Client: The target is acylphosphatase from Bacillota: MERRKYLFKGRVQGVGFRFRCFSIANELKLTGFVKNEYDGSVSMEVQGEGMIIERMIEKLYQQPFIEIEQIHYHLLNIKENEKSFEIRY

The starting antibody Fv, numbered sequentially along each chain, is: VH: QVQLQESGPGLVKPSQTLSLTCSFSGFSSSYNDDAVGWIRQPSGKGLEWLAHIASDDKKYYNPSLKSRLTISKDTSKNQVSLKITSVTAADTAVYFCAHIILDEIYFDYWGQGTLVTVSS VL: DIQMTQSTSSLSASVGDRVTITCRASQSILSMLNWYQQKPGKAVKLLIYYASILESGVPSRFSGSGSGTDYTLTISSLQQEDFATYFCQQGYGSSLTFGQGTKLEIK

Folding the sequences together gives this model.
């Protein structure tokens, strides 16, 4: 069980990226949130088993329209009692 | 309030280029998260997406028709245009323009449609 | 391309009936499925997006459900103004595709 903060750069806004994150994370039973940043990047906090988080990232690379050019993350402390993955605005 | 209206030639001869214009108002984007696109419907048939163009000028085309389609916009006139080259009778349809929410990828507002007939 | 199949092209019903319209995708579309209503002489109207979210101003008798490849639109108590053609559309793939439509007619 770990929590990661991702930053995605590339063609990641206006291409359905946040909804695909939402759908994939809930399918994989991961928790957290995703939001657009003013600089055109997308940030995501995601919590679950590390191998399942990696599966989410693999699925995101396979999505149409989306062009992830840079991906970075660092670990965060676990958030207790988080029950869902949400889109934040 | 979002409004869209299609304008087209009504009648086009085979092998010519069909040109359509969508005039729109009532939307803006702070994240380039919306677009204007074109959908057509042959008489008594289903809907076929053709193309859309985002506020940042990124263009998306139906792959089966891409070689015949050109989408463009004129920001100063709030217009999006579509050209279809080398038309045949199969291109006879009602043509709709629509507003697209790109983050969720759905068509939330549609024009009334304009009929284009391809006939010799 | 992801094919969207509405197995019923025409459906007859009476005012007050519960009506269910189905839509099947040729592959999983992660609930990126939208429903539209088309009436002659009127603009096409979005009813539901992301499988189950009701568009603003759409009556609560409309609802959507489903996941993966199988989706439904339900009208809980049919009204006179609901006789129309209904289309599903997927937003998952690189080519946006629609179902063939289901025409809902007065019995």
């Amino acid at each position: 069980m770990e929590r990661r903060k991702y930053l995605f750069k590339g063609r990641v806004q206006g291409v359905g990226f946040r909804f695909r994150c939402f759908s994939i994370a809930n399918e994989l039973k991961l928790t957290g949130f995703v939001k657009n940043e003013y600089d055109g990047s997308v940030s995501m906090e995601v919590q679950g088993e590390g191998m399942i988080i990696e599966r989410m990232i693999e699925k995101l690379y396979q999505q149409p329209f989306i062009e992830i050019e840079q991906i970075h993350y660092h670990l965060l402390n676990i958030k207790e009692n988080e029950k869902s993955f949400e889109i934040r605005y | 309030q979002v409004q869209l209206q299609e304008s087209g030639p009504g009648l086009v001869k085979p092998s010519q280029t069909l040109s359509l214009t969508c005039s729109f108002s009532g939307f803006s984007s702070s994240y380039n998260d919306d677009a204007v696109g074109w959908i057509r419907q042959p008489s008594g048939k289903g809907l076929e997406w053709l193309a859309h163009i985002a506020s940042d000028d990124k263009k998306y085309y139906n792959p089966s028709l891409k070689s015949r389609l050109t989408i463009s916009k004129d920001t100063s006139k709030n217009q999006v245009s579509l050209k279809i080259t080398s038309v045949t009778a199969a291109d006879t349809a009602v043509y709709f323009c629509a507003h697209i929410i790109l983050d969720e990828i759905y068509f939330d507002y549609w024009g009334q449609g304009t009929l284009v007939t391809v006939s010799s | 391309d992801i094919q969207m199949t509405q197995s019923t092209s025409s459906l007859s019903a009476s005012v007050g009936d519960r009506v269910t319209i189905t839509c099947r995708a040729s592959q999983s579309i992660l609930s990126m499925l939208n429903w539209y209503q088309q009436k002659p002489g009127k603009a096409v109207k979005l009813l539901i997006y992301y499988a189950s979210i009701l568009e603003s101003g759409v009556p609560s008798r409309f609802s959507g459900s489903g996941s993966g490849t199988d989706y439904t639109l339900t009208i809980s108590s049919l009204q006179q103004e609901d006789f129309a053609t209904y289309f599903c559309q997927q937003g998952y793939g690189s080519s946006l595709t629609f179902g063939q439509g289901t025409k809902l007619e007065i019995k």

Consultant: Every structure and outcome here is a computed prediction, with no laboratory measurement behind it.

Client: The first step is L to R at VL position 96. Is predicted binding increased, decreased or unchanged?

Consultant: The starting design has no reliable pose, so L96 has no assignable contacts. Predicted binding is decreased. The variant cannot be placed reliably either, leaving the cause open. The start remains the parent, the best design so far, on which each step is built.

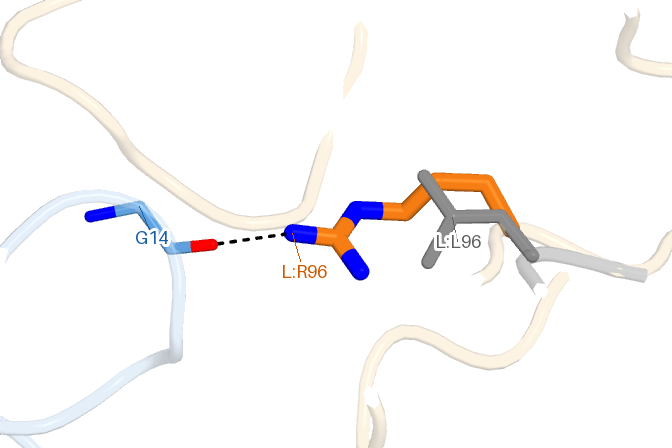
L to R at VL position 96 near target G14, with the old binder laid onto the new pose, the old side chain gray, the new one orange and target residues blue. Throughout, dashed lines are the polar contacts of just the one model drawn; only those that persist from model to model count as bonds in the text.

Client: Do N to L at VH position 32 and Y to E at VL position 92 together strengthen or weaken the complex?

Consultant: They are predicted to weaken it. With the pose uncertain before and after, neither substitution can be singled out, and both are dropped.

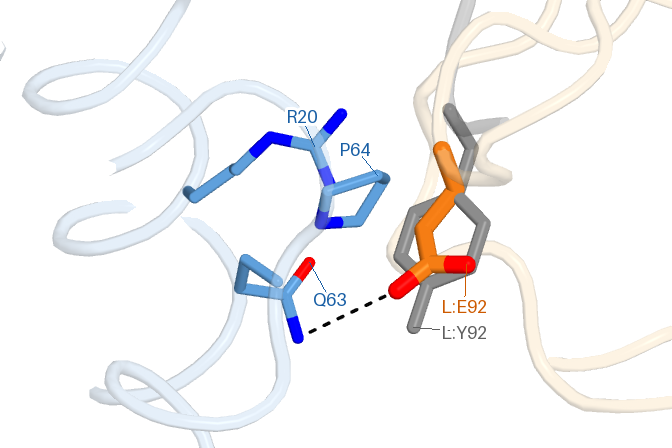
Y to E at VL position 92, with target R20, Q63 and P64.

Client: Say we put in K to G at VH position 58. Gain, loss or no real change?

Consultant: A predicted loss, so K58 stays. Glycine removes a positive charge and can loosen CDR-H2, but there is no dependable pose to show whether either matters.

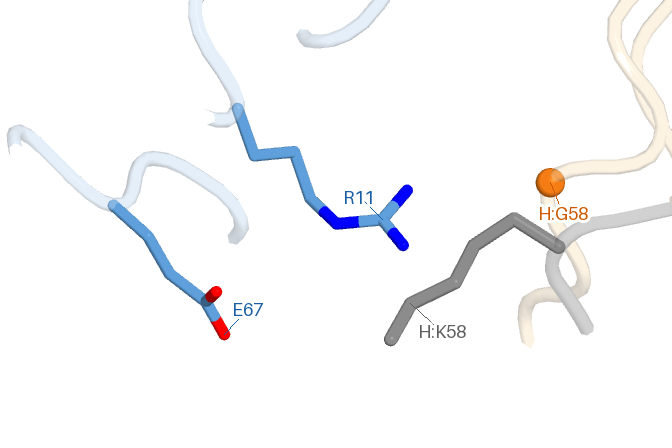
K to G at VH position 58, with target R11 and E67.

Client: Does L to Y at VL position 30 leave binding unchanged?

Consultant: Yes, predicted binding is about the same. This variant does have a credible pose, with the CDR-L1 tyrosine lying against target S23, I24, E27 and K59 and hydrogen bonding to K59. Those contacts bring no clear advantage, so the parent keeps L30.

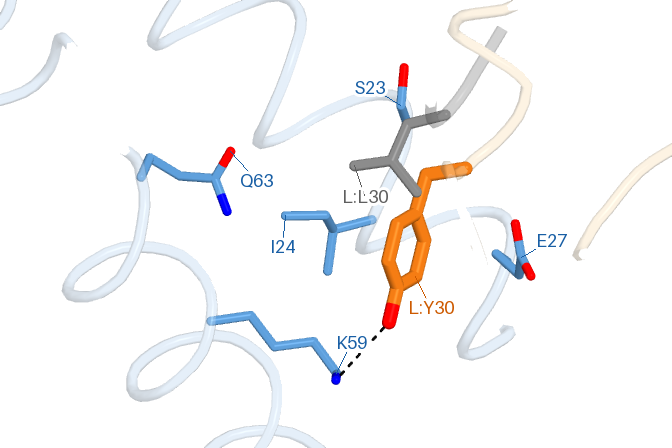
L to Y at VL position 30, with target S23, I24, E27 and K59.

Client: True or false: L to N at VL position 30 plus S to F at VL position 94 makes a weaker binder.

Consultant: True, it is predicted to be weaker. Neither it nor the parent docks convincingly, so contacts offer no explanation. The pair is discarded.

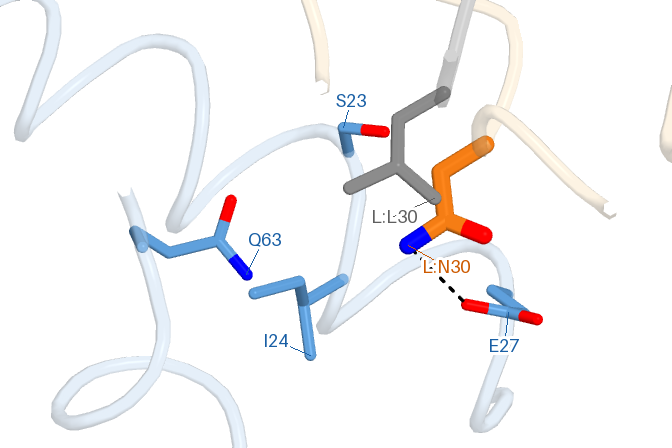
L to N at VL position 30, with target S23, I24, E27 and Q63.

Client: Classify the joint effect of three VL substitutions: Y to A at position 50, Y to H at position 92 and G to Y at position 93.

Consultant: Computed binding is decreased. CDR-L2 and CDR-L3 change at once and the pose stays unresolved, so the cost cannot be apportioned. The parent stands.

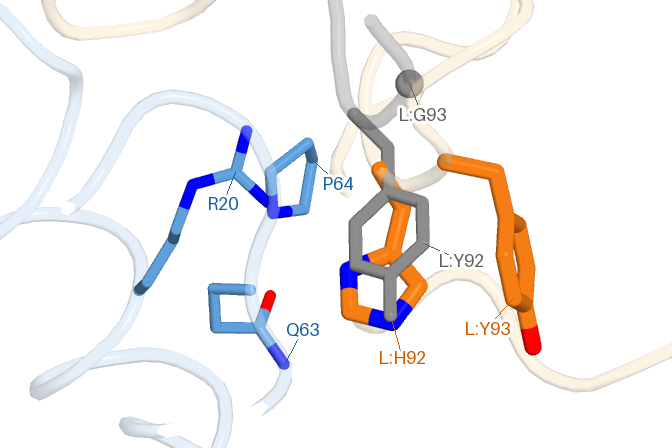
Y to H at VL position 92 and G to Y at VL position 93, with target R20, Q63 and P64.

Client: Does D to N at VH position 103 strengthen or weaken the complex?

Consultant: It weakens the modelled complex, and D103 stays. Asparagine has nearly the same shape without the charge, which suggests that the charge matters in CDR-H3, though no trustworthy pose identifies a partner.

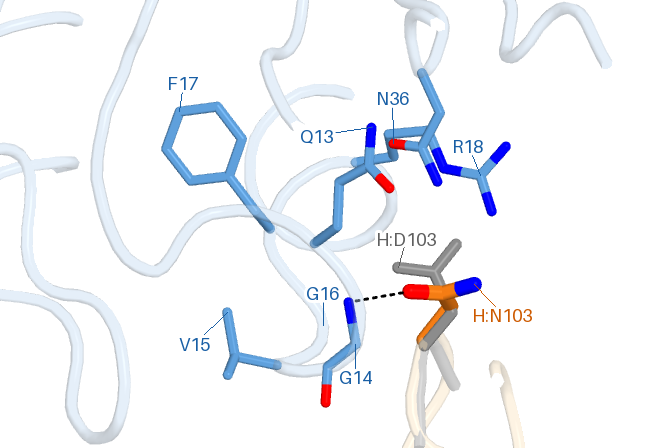
D to N at VH position 103, with target G14, G16, R18 and N36.

Client: Say we introduce G to S at VL position 93 and S to E at VL position 94. Gain, loss or no real change?

Consultant: A predicted gain, and this becomes the parent. The pose is now well defined: in CDR-L3, E94 forms a salt bridge with target R11 and rests against target F65, which S93 only grazes. Pairing with that strand arginine may help, but neither substitution is tested alone.

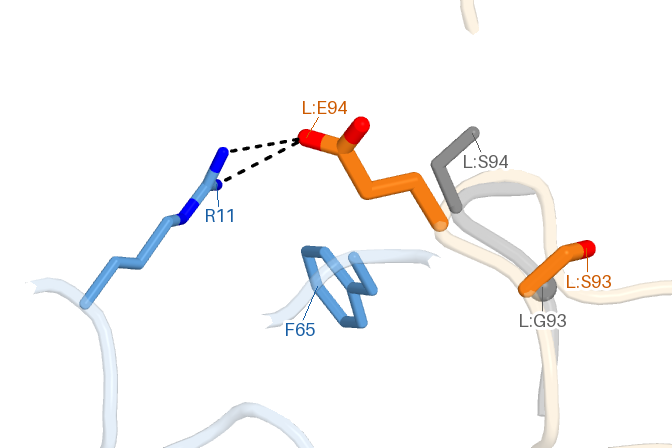
G to S at VL position 93 and S to E at VL position 94, with target R11 and F65 and the old binder laid onto the new pose.

Client: Does D to Q at VH position 103 leave binding unchanged?

Consultant: In this parent, D103 lies against target R18, forms a salt bridge with it, and shares a backbone hydrogen bond with target G16. So what follows its replacement? Predicted binding falls sharply, and the pose becomes uncertain. Both neutral amides fare worse than aspartate, pointing to a need for negative charge beside R18. D103 is retained.

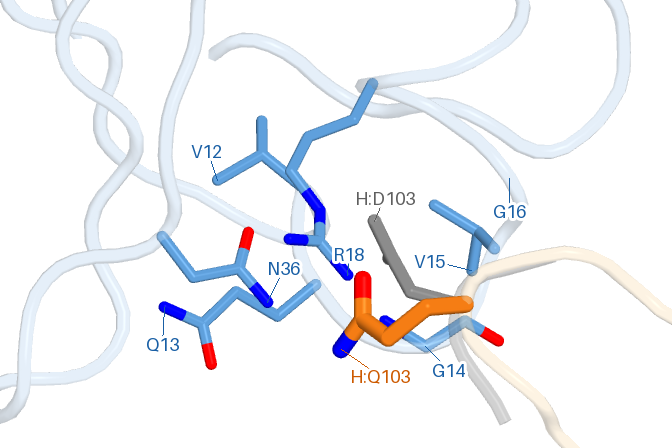
D to Q at VH position 103, with target G14, G16, R18 and N36.

Client: True or false: M to F at VL position 32 makes a weaker binder.

Consultant: M32, in CDR-L1, sits against F19 and R20 on a target helix. False: the binder is predicted to be stronger and becomes the parent. F32 touches the same residues, and its flat, rigid ring may fit them better.

Elsewhere, the salt bridge to target R11 passes from VL E94 to VH D56. VH D103 gains contact with target F19 and a hydrogen bond to the G16 backbone, while VH L102 eases away from target G14. The benefit may partly reflect these shifts.

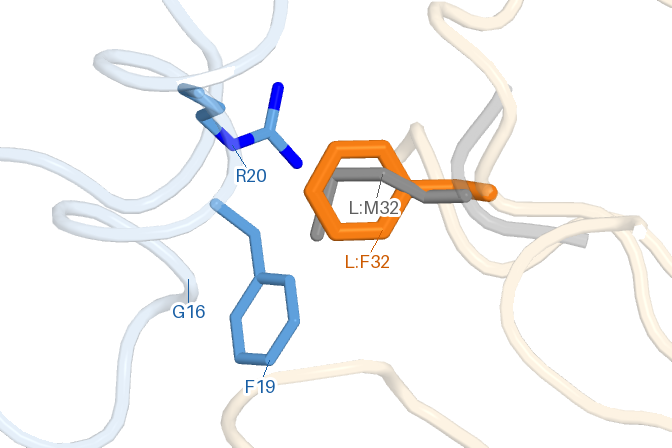
M to F at VL position 32, with target G16, F19 and R20.

Client: Classify this combination: L to G at VH position 102, D to E at VH position 103 and L to F at VL position 96.

Consultant: L102 only brushes the target's G14 to G16 loop. D103 bonds to target G16 and R18 and touches F19, and L96 has no lasting contact. Predicted binding is increased, and all three carry forward.

VH G102 now makes a backbone hydrogen bond with target G16. VH E103 keeps the R18 salt bridge, nestles against G14 and R18, and hydrogen bonds to the G14 and G16 backbones. VL F96 reaches target F65, and VL I53 meets target F19. Less bulk and a longer acid plausibly let CDR-H3 fit the loop more closely, but the credit cannot be divided.

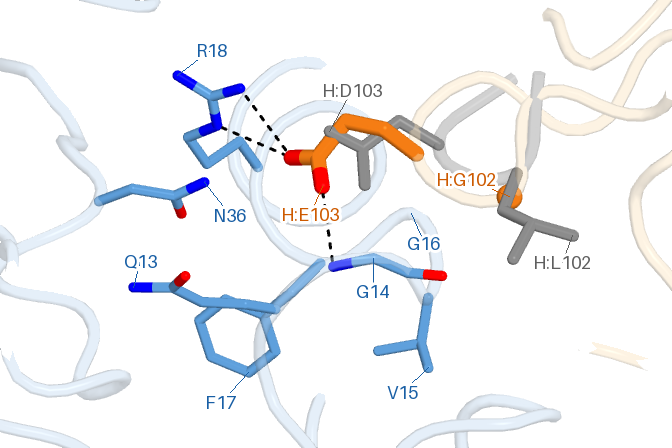
L to G at VH position 102 and D to E at VH position 103, with target G14, V15, G16 and R18.

Client: Take D to E at VH position 56, E to L at VH position 103 and Y to M at VL position 50. Do they strengthen or weaken the complex?

Consultant: D56 pairs with target R11, and E103 holds target R18 and the nearby loop. Y50 lies on target F19 and F22 and hydrogen bonds to S23 and the F19 backbone. The substitutions greatly weaken the predicted complex and are dropped. No reliable pose remains. Losing the acid at 103 fits the earlier declines, although the other two changes may contribute.

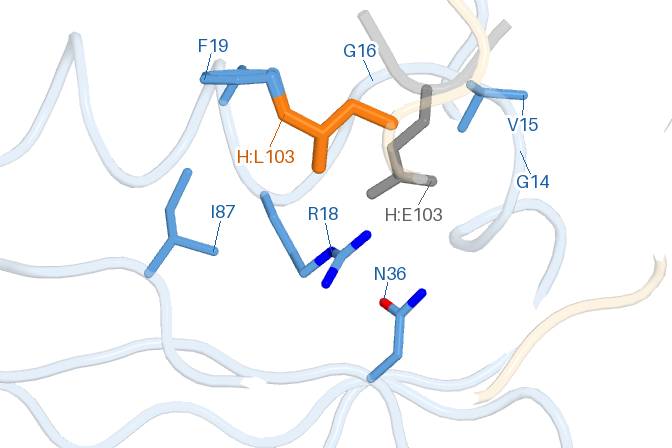
E to L at VH position 103, with target G14, G16, R18 and N36.

Client: Say we make G to T at VL position 91. Gain, loss or no real change?

Consultant: G91, in CDR-L3, only skims target R20 and F65. The prediction is a large loss, so glycine stays. Threonine skims the same residues, while VL I53 loses contact with target F19. That hardly explains so large a fall. Perhaps the loop needs glycine's small size or backbone freedom.

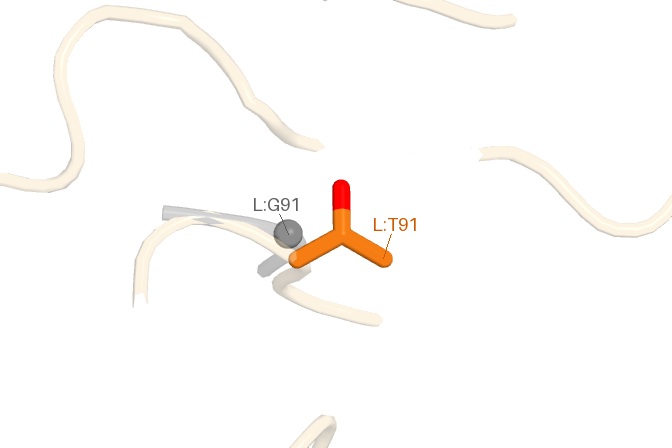
G to T at VL position 91, with no target residue close enough to draw.

Client: Does D to Y at VH position 56 leave binding unchanged?

Consultant: D56, in CDR-H2, has the salt bridge to target R11. No, expected binding drops steeply, and the parent stands. Tyrosine leans on target R11 and V15 but cannot pair charges. VH Y60 also loses its hydrogen bond to R11, VH I105 its contact with target F65, and VL L30 its packing against target S23. The ring probably both removes an anchor and disturbs the wider fit.

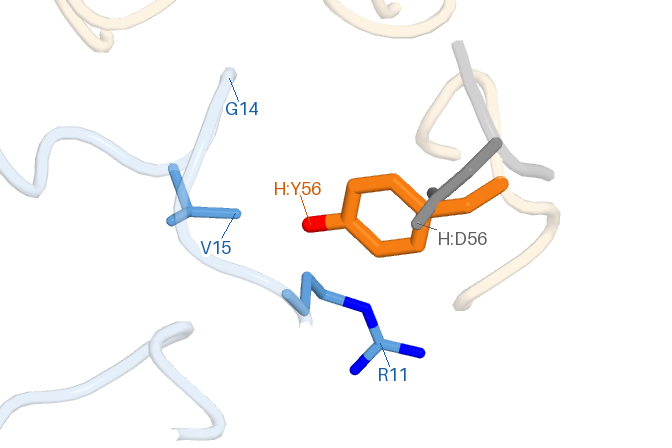
D to Y at VH position 56, with target R11, G14 and V15.

Client: True or false: A to D at VH position 54 makes a weaker binder.

Consultant: A54, also in CDR-H2, makes only glancing contact with target R11. True, the binder is predicted to be weaker, so alanine stays. Aspartate does form a salt bridge with R11, so the contacts do not explain the decline. An acid so near VH D56 may cost more in repulsion and lost hydration than it returns.

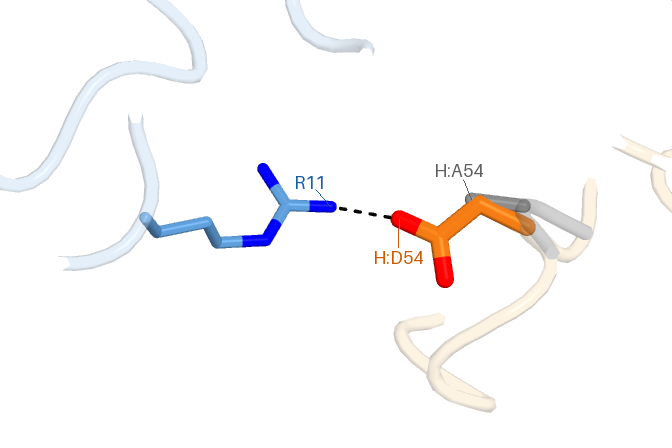
A to D at VH position 54, with target R11.

Client: Classify the effect of I to N at VH position 101 with Y to S at VH position 106.

Consultant: Neither CDR-H3 residue touches the target consistently. Computed binding is increased, giving a new parent. The replacements make no steady contact either, but their neighbors shift. VH G102 adds a backbone hydrogen bond with target V15, VH I105 trades target F65 for G16, and VH E104 loses its packing against target F19. The benefit seems indirect, perhaps through loop shape, and could come from either substitution or both.

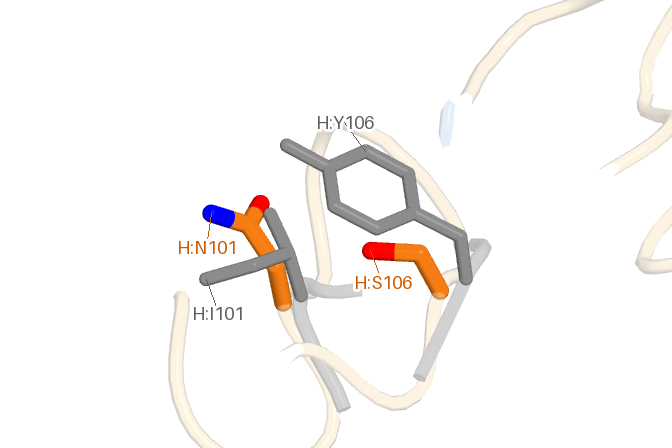
I to N at VH position 101 and Y to S at VH position 106, with no target residue close enough to draw.

Client: Does Y to W at VH position 60 strengthen or weaken the complex?

Consultant: Y60, in CDR-H2, hydrogen bonds to target R11 and rests on F65. The substitution weakens the modelled complex and is not kept. Tryptophan touches both residues but loses the hydrogen bond, suggesting that tyrosine's hydroxyl is worth more here than a bigger ring.

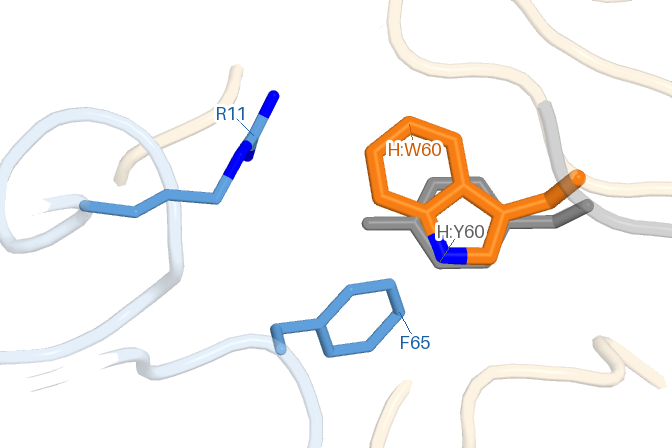
Y to W at VH position 60, with target R11 and F65.

Client: Say we introduce D to G at VH position 33. Gain, loss or no real change?

Consultant: D33, in CDR-H1, just grazes target G14. It is a predicted gain and carries forward. Glycine touches G14 just as lightly, but VH E103 gains a hydrogen bond to target N36. Removing the aspartate's bulk or charge may let E103 settle better.

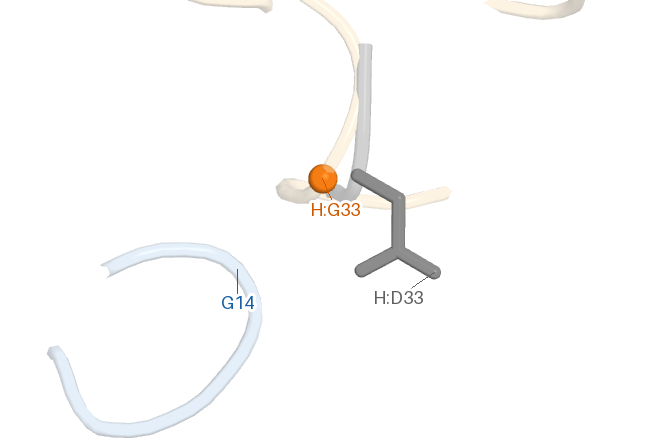
D to G at VH position 33, with target G14.

Client: Which design is best overall?

Consultant: That last parent, which has a confidently modelled interface and far better predicted binding than the start. Its new residues are G33, N101, G102, E103 and S106 in VH, and F32, S93, E94 and F96 in VL.

Its sequence is: VH: QVQLQESGPGLVKPSQTLSLTCSFSGFSSSYNGDAVGWIRQPSGKGLEWLAHIASDDKKYYNPSLKSRLTISKDTSKNQVSLKITSVTAADTAVYFCAHINGEEISFDYWGQGTLVTVSS VL: DIQMTQSTSSLSASVGDRVTITCRASQSILSFLNWYQQKPGKAVKLLIYYASILESGVPSRFSGSGSGTDYTLTISSLQQEDFATYFCQQGYSESFTFGQGTKLEIK

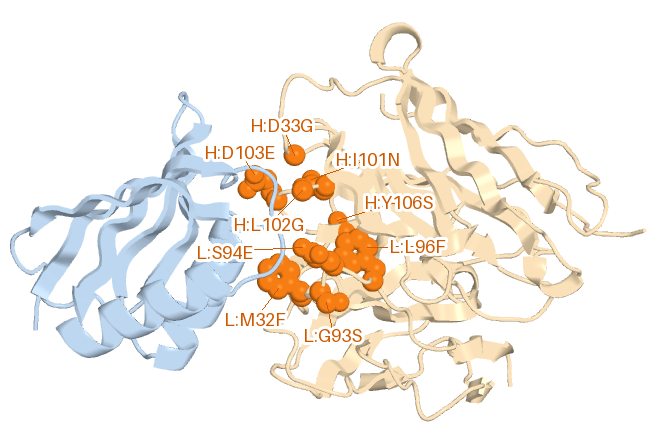
The whole final complex, with the target pale blue, the binder pale orange and side chains that differ from the start as orange spheres.

Client: What does this target want from a binder?

Consultant: The predictions favor acids facing two target arginines: VH E103 at R18 and VH D56 at R11. VH Y60 adds a hydrogen bond to R11, while VH K58 lies against R11 and pairs with target E67. The target's G14 to G16 loop is held through its backbone by VH G102 and E103, with hydrophobic VH I105 alongside.

They also favor aromatic side chains in VL. F32, Y50 and Y92 cover the target helix around F19, R20, F22 and S23, helped by L30 and I53, while F96 joins E94 against target F65.

They argue against neutral residues at VH 103, tyrosine at VH 56, an extra acid at VH 54, tryptophan at VH 60 and added bulk at VL 91. Small residues with little direct contact, such as VH G33 and VL G91, appear to support the fit, whereas a new contact alone does not ensure better predicted binding.